# Fitting a minibinder to ferredoxin-thioredoxin reductase

A site made of both helix and loop poses two chemical problems at once. Its hydrophobic side chains need covering by partners of matching shape, while its exposed backbone groups need hydrogen bonds to replace those they make with water. The catalytic chain of chloroplast ferredoxin-thioredoxin reductase, from Pentapetalae, presented such a site to a 73-residue minibinder.

Target sequence: MNWSCSTATTCGISSSSSCFSCPPKTPSFRSVIRASKVEPSDKSVEIMRKFSEQYARKSGTYFCVDKGVTSVVIKGLADHKDSLGAPLCPCRHYDDKAAEAGQGFWNCPCVPMRERKECHCMLFLTPDNDFAGKDQTISLEEIRETTANM

Starting binder: QLKLYDVEIEHKGRIIRRQIPAKSKRMAKILLSLAERFLEPGNFDFYRQLFKVFGASLEEVLIDDEKYKSIIQ

Co-folded model of the target and the binder:
């Protein structure tokens, strides 16, 4: 009810705003900007990093033998936390990400992970998984280093 | 250090074989397992980043796939 009676009037427009992420041509000055990846906020990365460490310990699971997988997934969760308000699984396709984030089935730790320890992103791996490492920790510096080439 | 690996996985009773440029056969299997199960045009950027972390190129793997041709450009 505050400002914006008009805000209420536009509630009915549900746009798939994916098309907004297409930037205009940018070659005006220097080299082609590498695919402009959404950089999640440092705060959200730290939140998802801490969550991931805590949940790995709680669930008795381990990060991947190559923490590059772990790093990309944590950054993907952080990106979704920033853009959707929820840590929607980054490795799946969704027709409507906002709707899925609202439902919560695929919000990390998703229902398959909570019920069956089935993590499709290979973030949380059971000890008998061929790709499970021995670590349940990952530092912010490790995340930055393993994703520096992205 | 990138090598082209012939890798094979089983997914839902099917044997899936692909050639994957990767740093090791183990990594090639991880990449194939994730991509075969979950890659779609709408999450291409996530998998492109994932392949790149492992020294692989998803664009090269999918160069002949019509489903991704417009995205790879």

All structures and outcomes here were predicted by models, and none was tested experimentally.

At the start, the binder's first helix lay against target loops bearing His120, Met122 and Phe131. Its connecting loop ran past the target's Cys91, Arg92 and His93, and its second helix covered a target helix bearing Val69, Val72 and Val73. Each mutant was made from, and compared with, the best design so far, called the parent.

## The helix ends and the connecting loop

Were the binder to take on F38N and F54L, the prediction ran, the result would be a large improvement in binding. In the first helix, Phe38 had rested on the target's His120, whereas the smaller, polar Asn38 met target Cys91. In the second, Leu54 kept the contact with target Val69 and exchanged Asp66 for Gly68. A leucine may have suited that small nonpolar patch better than a ring beside a carboxylate, though neither mutation was tried alone. The binder's Lys52 also gained a hydrogen bond to the backbone of target Asn149, while its Asn43 lost one to Cys91. Both mutations were carried forward.

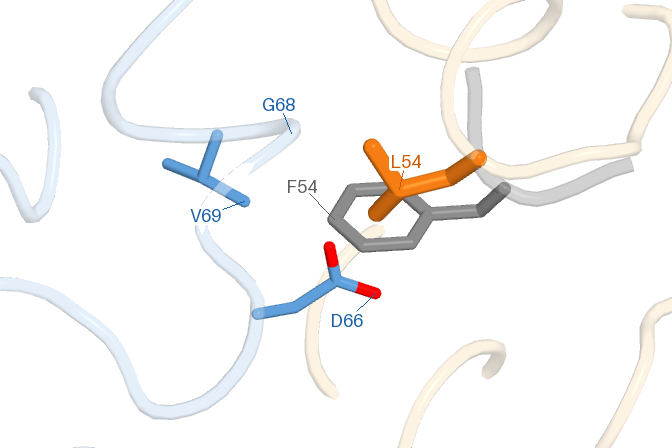
F54L beside target Asp66, Gly68 and Val69, with the old side chain in gray, the new one in orange and target residues in blue. In every panel, a dashed line is a polar contact in that particular model; the text goes by what most predictions agree on, which may be fewer bonds.

Next came the binder carrying P41N, which outperformed the parent in predicted binding. Pro41, in the connecting loop, had made no lasting contact, but Asn41 formed a hydrogen bond between its backbone and that of target His93. Proline lacks an amide hydrogen and restricts the chain's shape, so removing it probably allowed this pairing. The first helix also adjusted: Ser33 met target Phe131, and Arg37 bonded to the target backbone at Cys119 and His120, while some other contacts lapsed. This mutant became the parent.

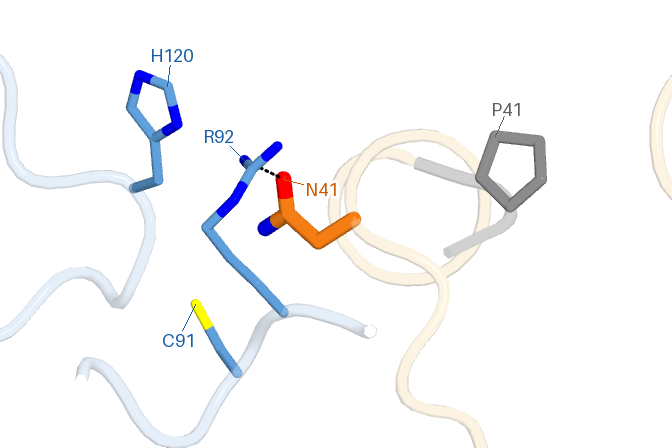
P41N near target Cys91, Arg92 and His120, with the old binder laid onto the new pose.

## The first helix and the surface around target Cys91

With I30L in place, predicted binding stayed about level. The binder's Ile30 had touched target Phe131, and leucine additionally reached Cys64 and Met122. Moving the side chain's branch point thus spread its hydrophobic contact without evident benefit, and the parent was retained.

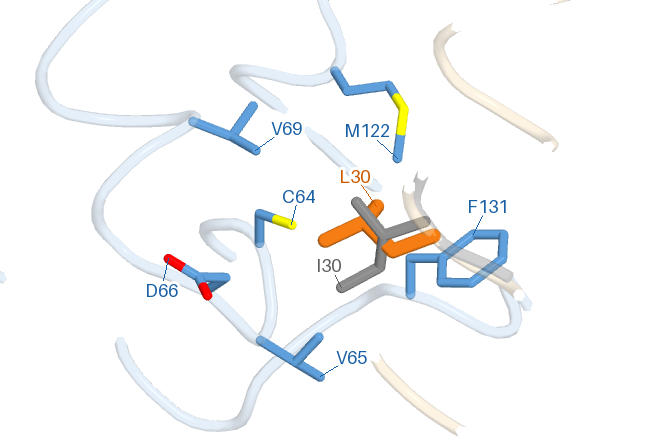
I30L among target residues including Cys64, Met122 and Phe131.

The modelled grip of the R37M and N41T mutant was looser than the parent's. Methionine has no side-chain hydrogen-bond donor, and the binder's Met37 merely leaned on target His120 where arginine had bonded to the backbone and touched Met122. In the binder loop, Thr41 kept the pairing with target His93 and added a hydrogen bond to Cys91. That made the lost arginine the likelier cause, although the pair did not isolate it.

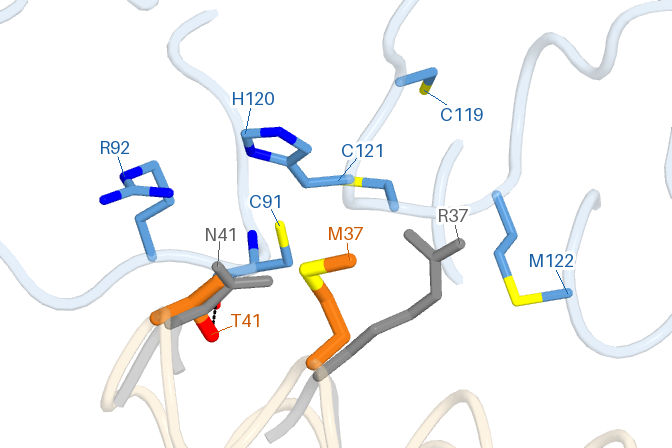
R37M and N41T with target Cys91, Arg92 and the stretch from Cys119 to Met122.

The effect of N43V and F46I on computed binding, judged against the parent, was a large reduction. The binder's Asn43 had lain against target Arg92, while its Phe46 spanned Val72, Val73, Pro90 and Cys91, bridging a target helix and loop. The mutant could not be placed reliably, so its contacts were unknown. Isoleucine may have been too small to replace the ring, or valine ill suited to the loop's shape.

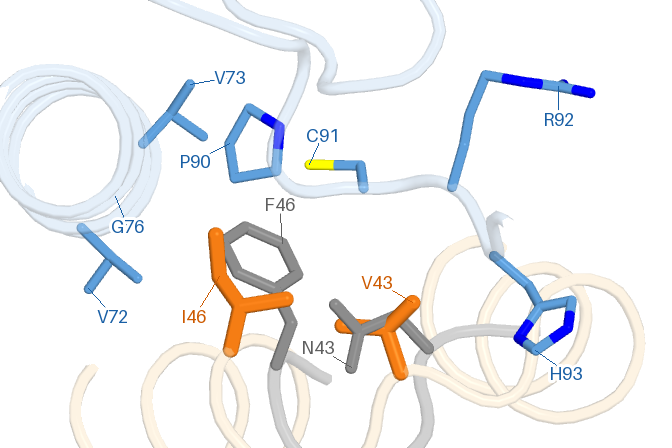
N43V and F46I with target residues including Val72, Val73, Pro90, Cys91 and Arg92.

In the presence of R37A and Q49M, predicted binding appeared diminished. The binder's Ala37 only grazed target His120, lacking both the reach and the donors of arginine, and its Asn43 slipped off target Arg92. Met49 in the second helix rested on target Met150 just as glutamine had. Suspicion again fell mainly on position 37, and neither mutation was kept.

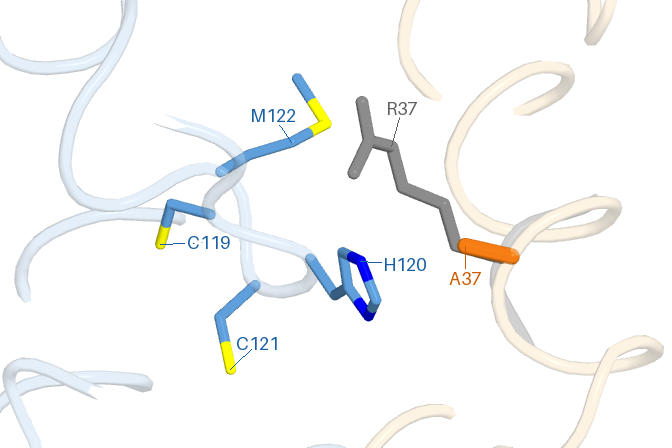
R37A facing target Cys119, His120, Cys121 and Met122.

Were the binder to adopt I30M and S33D, the expected result would be little change in binding. Its flexible Met30 extended beyond target Phe131 to Cys64, Val69 and Met122, while its Asp33 preserved serine's contact with Phe131. As with leucine, a wider reach from position 30 brought no apparent reward, though opposing effects could have cancelled. The parent stayed.

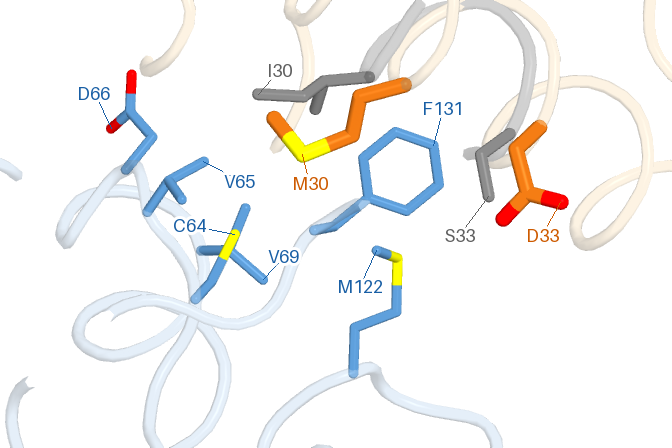
I30M and S33D near target residues including Cys64, Val69, Met122 and Phe131.

The binder carrying N41S roughly matched the parent in predicted binding. Ser41 retained the backbone pairing with target His93 and added a hydrogen bond to Arg92. This supported the idea that position 41 worked mainly through its main chain, which serine and asparagine could offer equally well. Asn41 was retained.

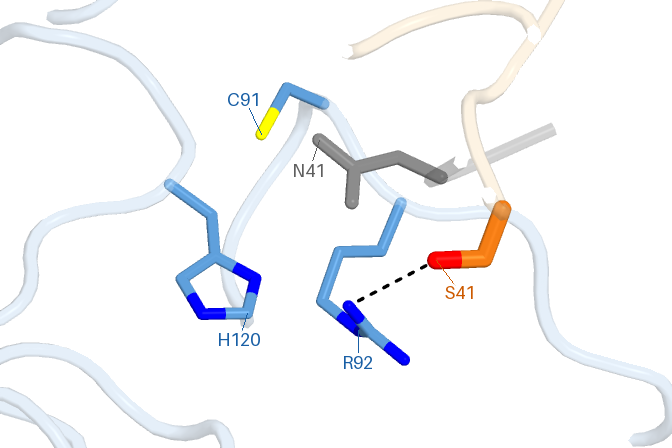
N41S beside target Cys91, Arg92 and His120.

With M27N and Y47I in place, computed binding held about steady. Binder position 27 only brushed target Asp66 with either side chain, and Ile47 in the second helix sat against target Cys91 as tyrosine had. Nearby, the hydrogen bond to the target's His120 backbone passed from the binder's Arg37 to its Asn38. An aromatic ring at 47 seemed dispensable, but the parent was left unchanged.

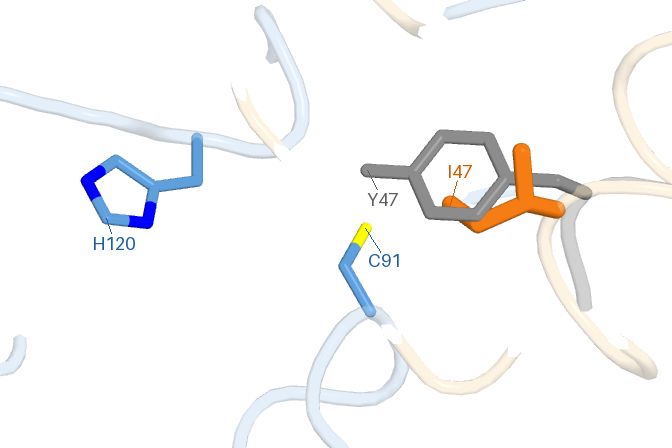
Y47I next to target Cys91 and His120.

## Target Phe131 and the hydrophobic face

The K29Y mutant's predicted grip on the target was looser than before. Both the binder's Lys29 and the tyrosine replacing it lay against target Phe131, so the contacts did not explain the loss. One possibility was that a flexible, positively charged chain suited the aromatic ring and the neighboring acidic Asp130 better than a rigid, neutral one.

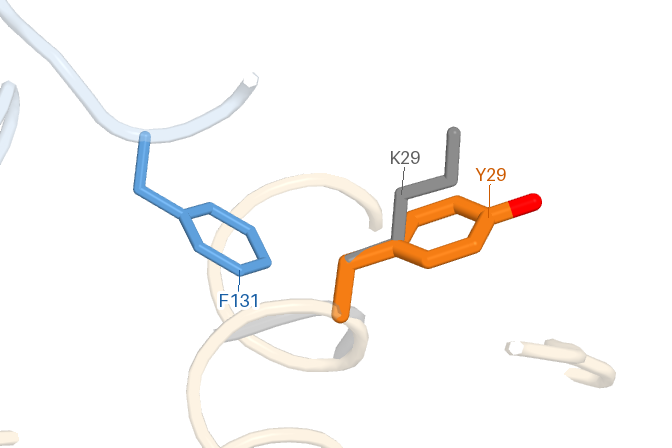
K29Y against target Phe131.

Judged against the parent, the effect of N43E and L50W was a steep reduction in modelled binding. The binder's Leu50 had fitted against target Val69 and Val72, and its Asn43 against Arg92, but no dependable arrangement emerged for the mutant. Tryptophan may have been too bulky to fit between the helices. Glutamate might have attracted the target's arginine, yet it could equally have disturbed the binder loop.

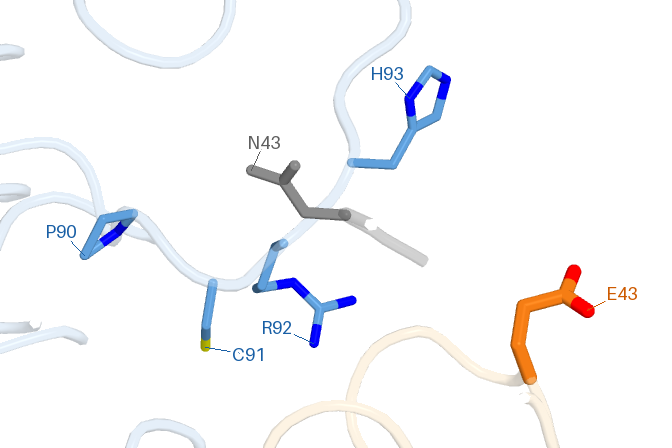
N43E near target Pro90, Cys91, Arg92 and His93, with the mutant laid onto the earlier design's pose.

In the presence of L34Y and R37F, binding appeared weaker in the model. The binder's Tyr34 kept leucine's contact with target Met122 and added a hydrogen bond to the Cys121 backbone. Its Phe37, however, found no stable partner, giving up all that arginine had touched. A new bond from binder Asn38 to target His120 evidently did not compensate, and both mutations were dropped.

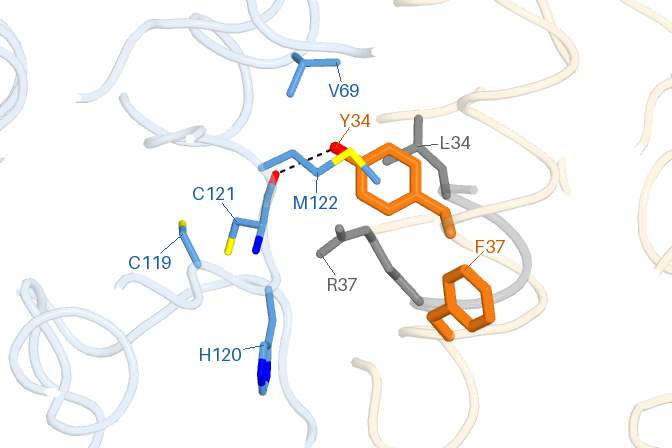
L34Y and R37F with target Val69 and the stretch from Cys119 to Met122.

Were the binder to take on K29V, the predicted result would be a large loss of binding. Valine still touched target Phe131, but farther along the helix the binder's Arg37 let go of target Cys119, His120 and Met122, while its Asn38 bonded to His120. Valine is short, uncharged and less comfortable in a helix than lysine, any of which might have mattered. As with tyrosine, simply touching Phe131 was not enough.

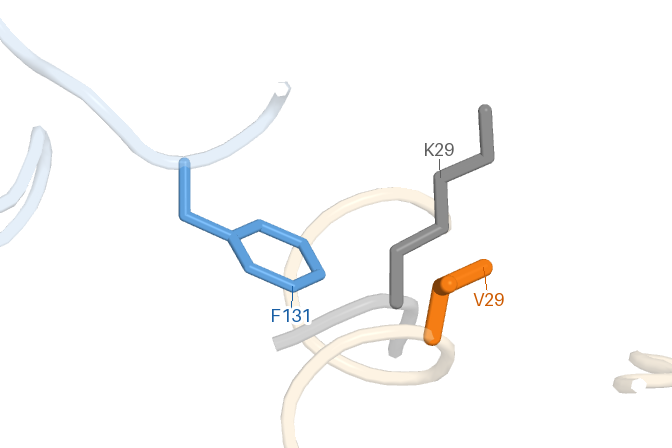
K29V against target Phe131.

The binder carrying F46Y and K52Q fell far short of the parent in computed binding. Its Tyr46 kept target Val72, Pro90 and Cys91 but lost Val73, perhaps because the added hydroxyl was awkward in such nonpolar surroundings. Its Gln52 gave up only a faint contact with target Asn149, though it also removed a positive charge. The binder's Arg37 disengaged again, so the damage could not be assigned to one place.

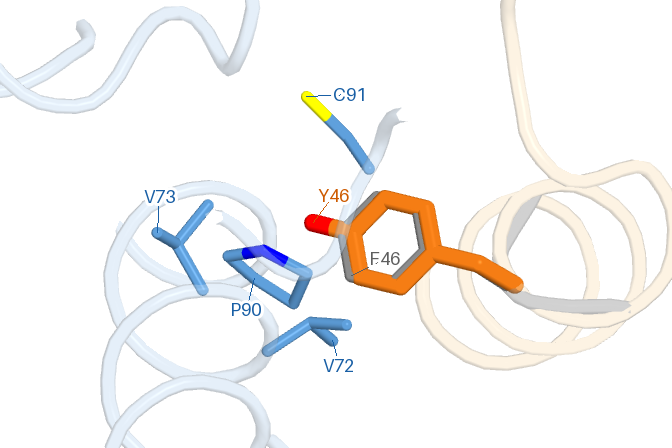
F46Y among target Val72, Val73, Pro90 and Cys91.

With K29R and Y47F in place, predicted binding rose. The binder's Arg29 stayed on target Phe131 and formed a salt bridge with Asp130 that lysine had not made. Its Phe47 kept tyrosine's contact with target Cys91. Arginine's long reach and broad charged tip offered a plausible explanation, but removing the hydroxyl at 47 may also have helped. Here too the binder's Arg37 released its contacts as Asn38 bonded to target His120, so that exchange did not in itself signal a weaker design. This mutant became the parent.

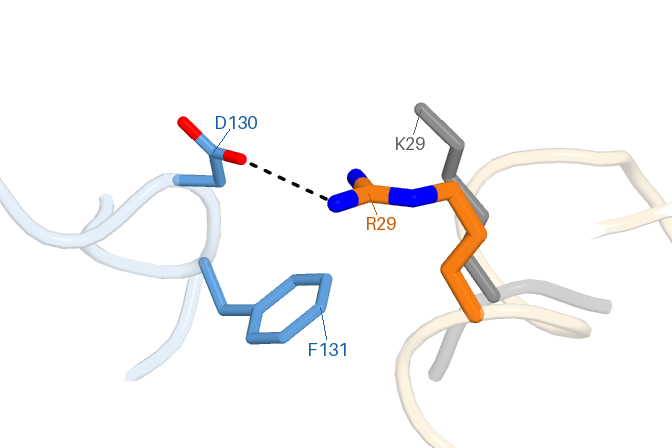
K29R beside target Asp130 and Phe131.

## Where the loop meets the second helix

The R26P and F46L mutant's modelled grip was far looser than the parent's. The binder's Arg26 had only skimmed target Val65, Asp130 and Phe131, but proline could have distorted the first helix. Leucine at 46, though hydrophobic, may have failed to span the gap from target Val73 to Pro90 as phenylalanine did. Without a trustworthy bound structure, both ideas remained inferences.

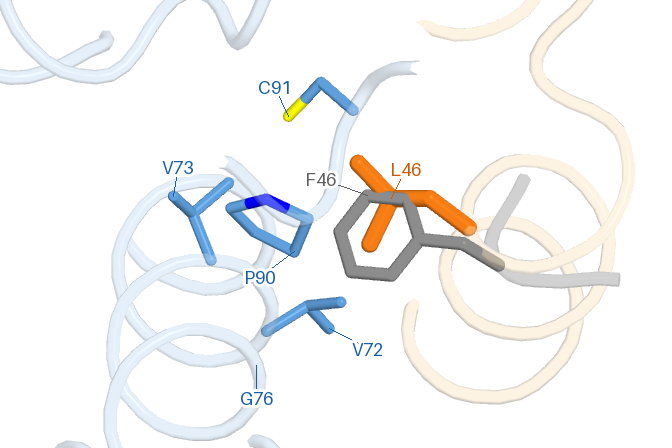
F46L with target Val72, Val73, Gly76, Pro90 and Cys91.

The effect of N43M and F46Y on predicted binding was a large reduction. In the parent, the binder's Asn43 paired with target Cys91 through the backbone and lay against Arg92, close to where Phe46 sat. The mutant settled into no convincing position on the target. Tyrosine at 46 had now accompanied a severe loss twice, again suggesting an unwelcome hydroxyl, although methionine could also have altered the loop.

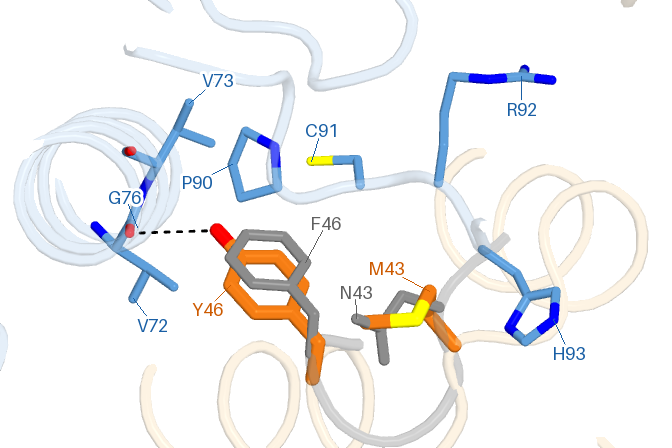
N43M and F46Y with target residues including Val72, Val73, Pro90, Cys91 and Arg92.

In the presence of G42D and Q49D, computed binding appeared diminished. The binder's Gly42 had lightly touched target Cys91 through His93, and aspartate settled against His93, while the neighboring Asn43 lost its backbone bond to Cys91. The binder's shorter Asp49 scarcely reached target Met150. Lost loop flexibility or thinner packing could have been responsible. The binder's Arg37 regained its earlier contacts as Asn38 released target His120, but this did not rescue the mutant.

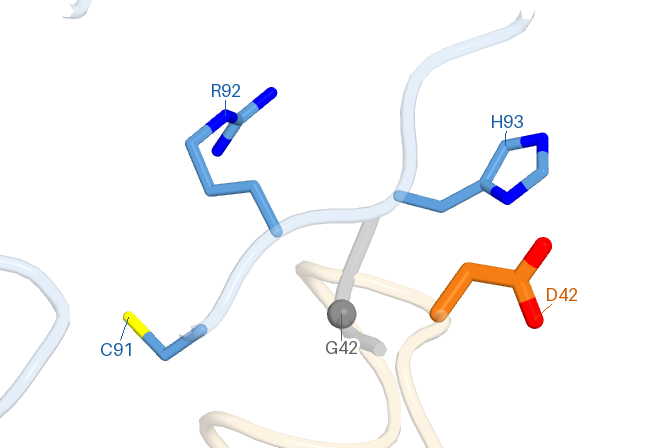
G42D beside target Cys91, Arg92 and His93.

## The whole interface

The best design overall carried K29R, F38N, P41N, Y47F and F54L. It was predicted to bind far better than the starting binder, and its interface was modelled with confidence.

Final binder: QLKLYDVEIEHKGRIIRRQIPAKSKRMARILLSLAERNLENGNFDFFRQLFKVLGASLEEVLIDDEKYKSIIQ

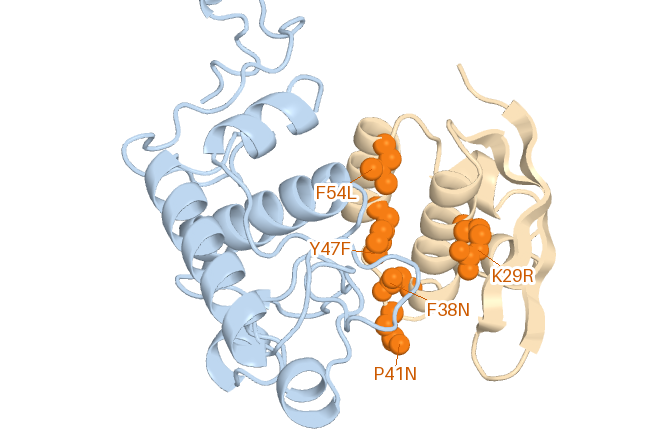
The final complex, with the target in pale blue, the binder in pale orange and side chains that differ from the start as orange spheres.

The predictions favored a closely fitted hydrophobic face on the binder's second helix. Phe46 bridged target Val72, Val73, Pro90 and Cys91, while the binder's Leu50, Val53 and Leu54 covered the target helix from Gly68 to Val72. In the binder loop, they favored backbone pairing with target His93 and Cys91, with asparagine or serine at 41, glycine at 42 and asparagine at 43. On the first helix, they favored a long, positive side chain at 29 facing target Asp130 and Phe131, hydrophobic residues at 30 and 34, and a hydrogen-bond donor at 37 or 38 for the backbone around target His120. Binder positions 30 and 47 accepted several hydrophobic shapes.

The clearest things to avoid in the binder were proline at 41 and valine or tyrosine at 29. Every mutant that replaced Arg37 was also predicted to bind worse, and every one that replaced Asn43, Phe46 or Leu50 far worse. Those mutations always came in pairs, so their individual costs remained uncertain, but the predictions favored leaving all four residues in place.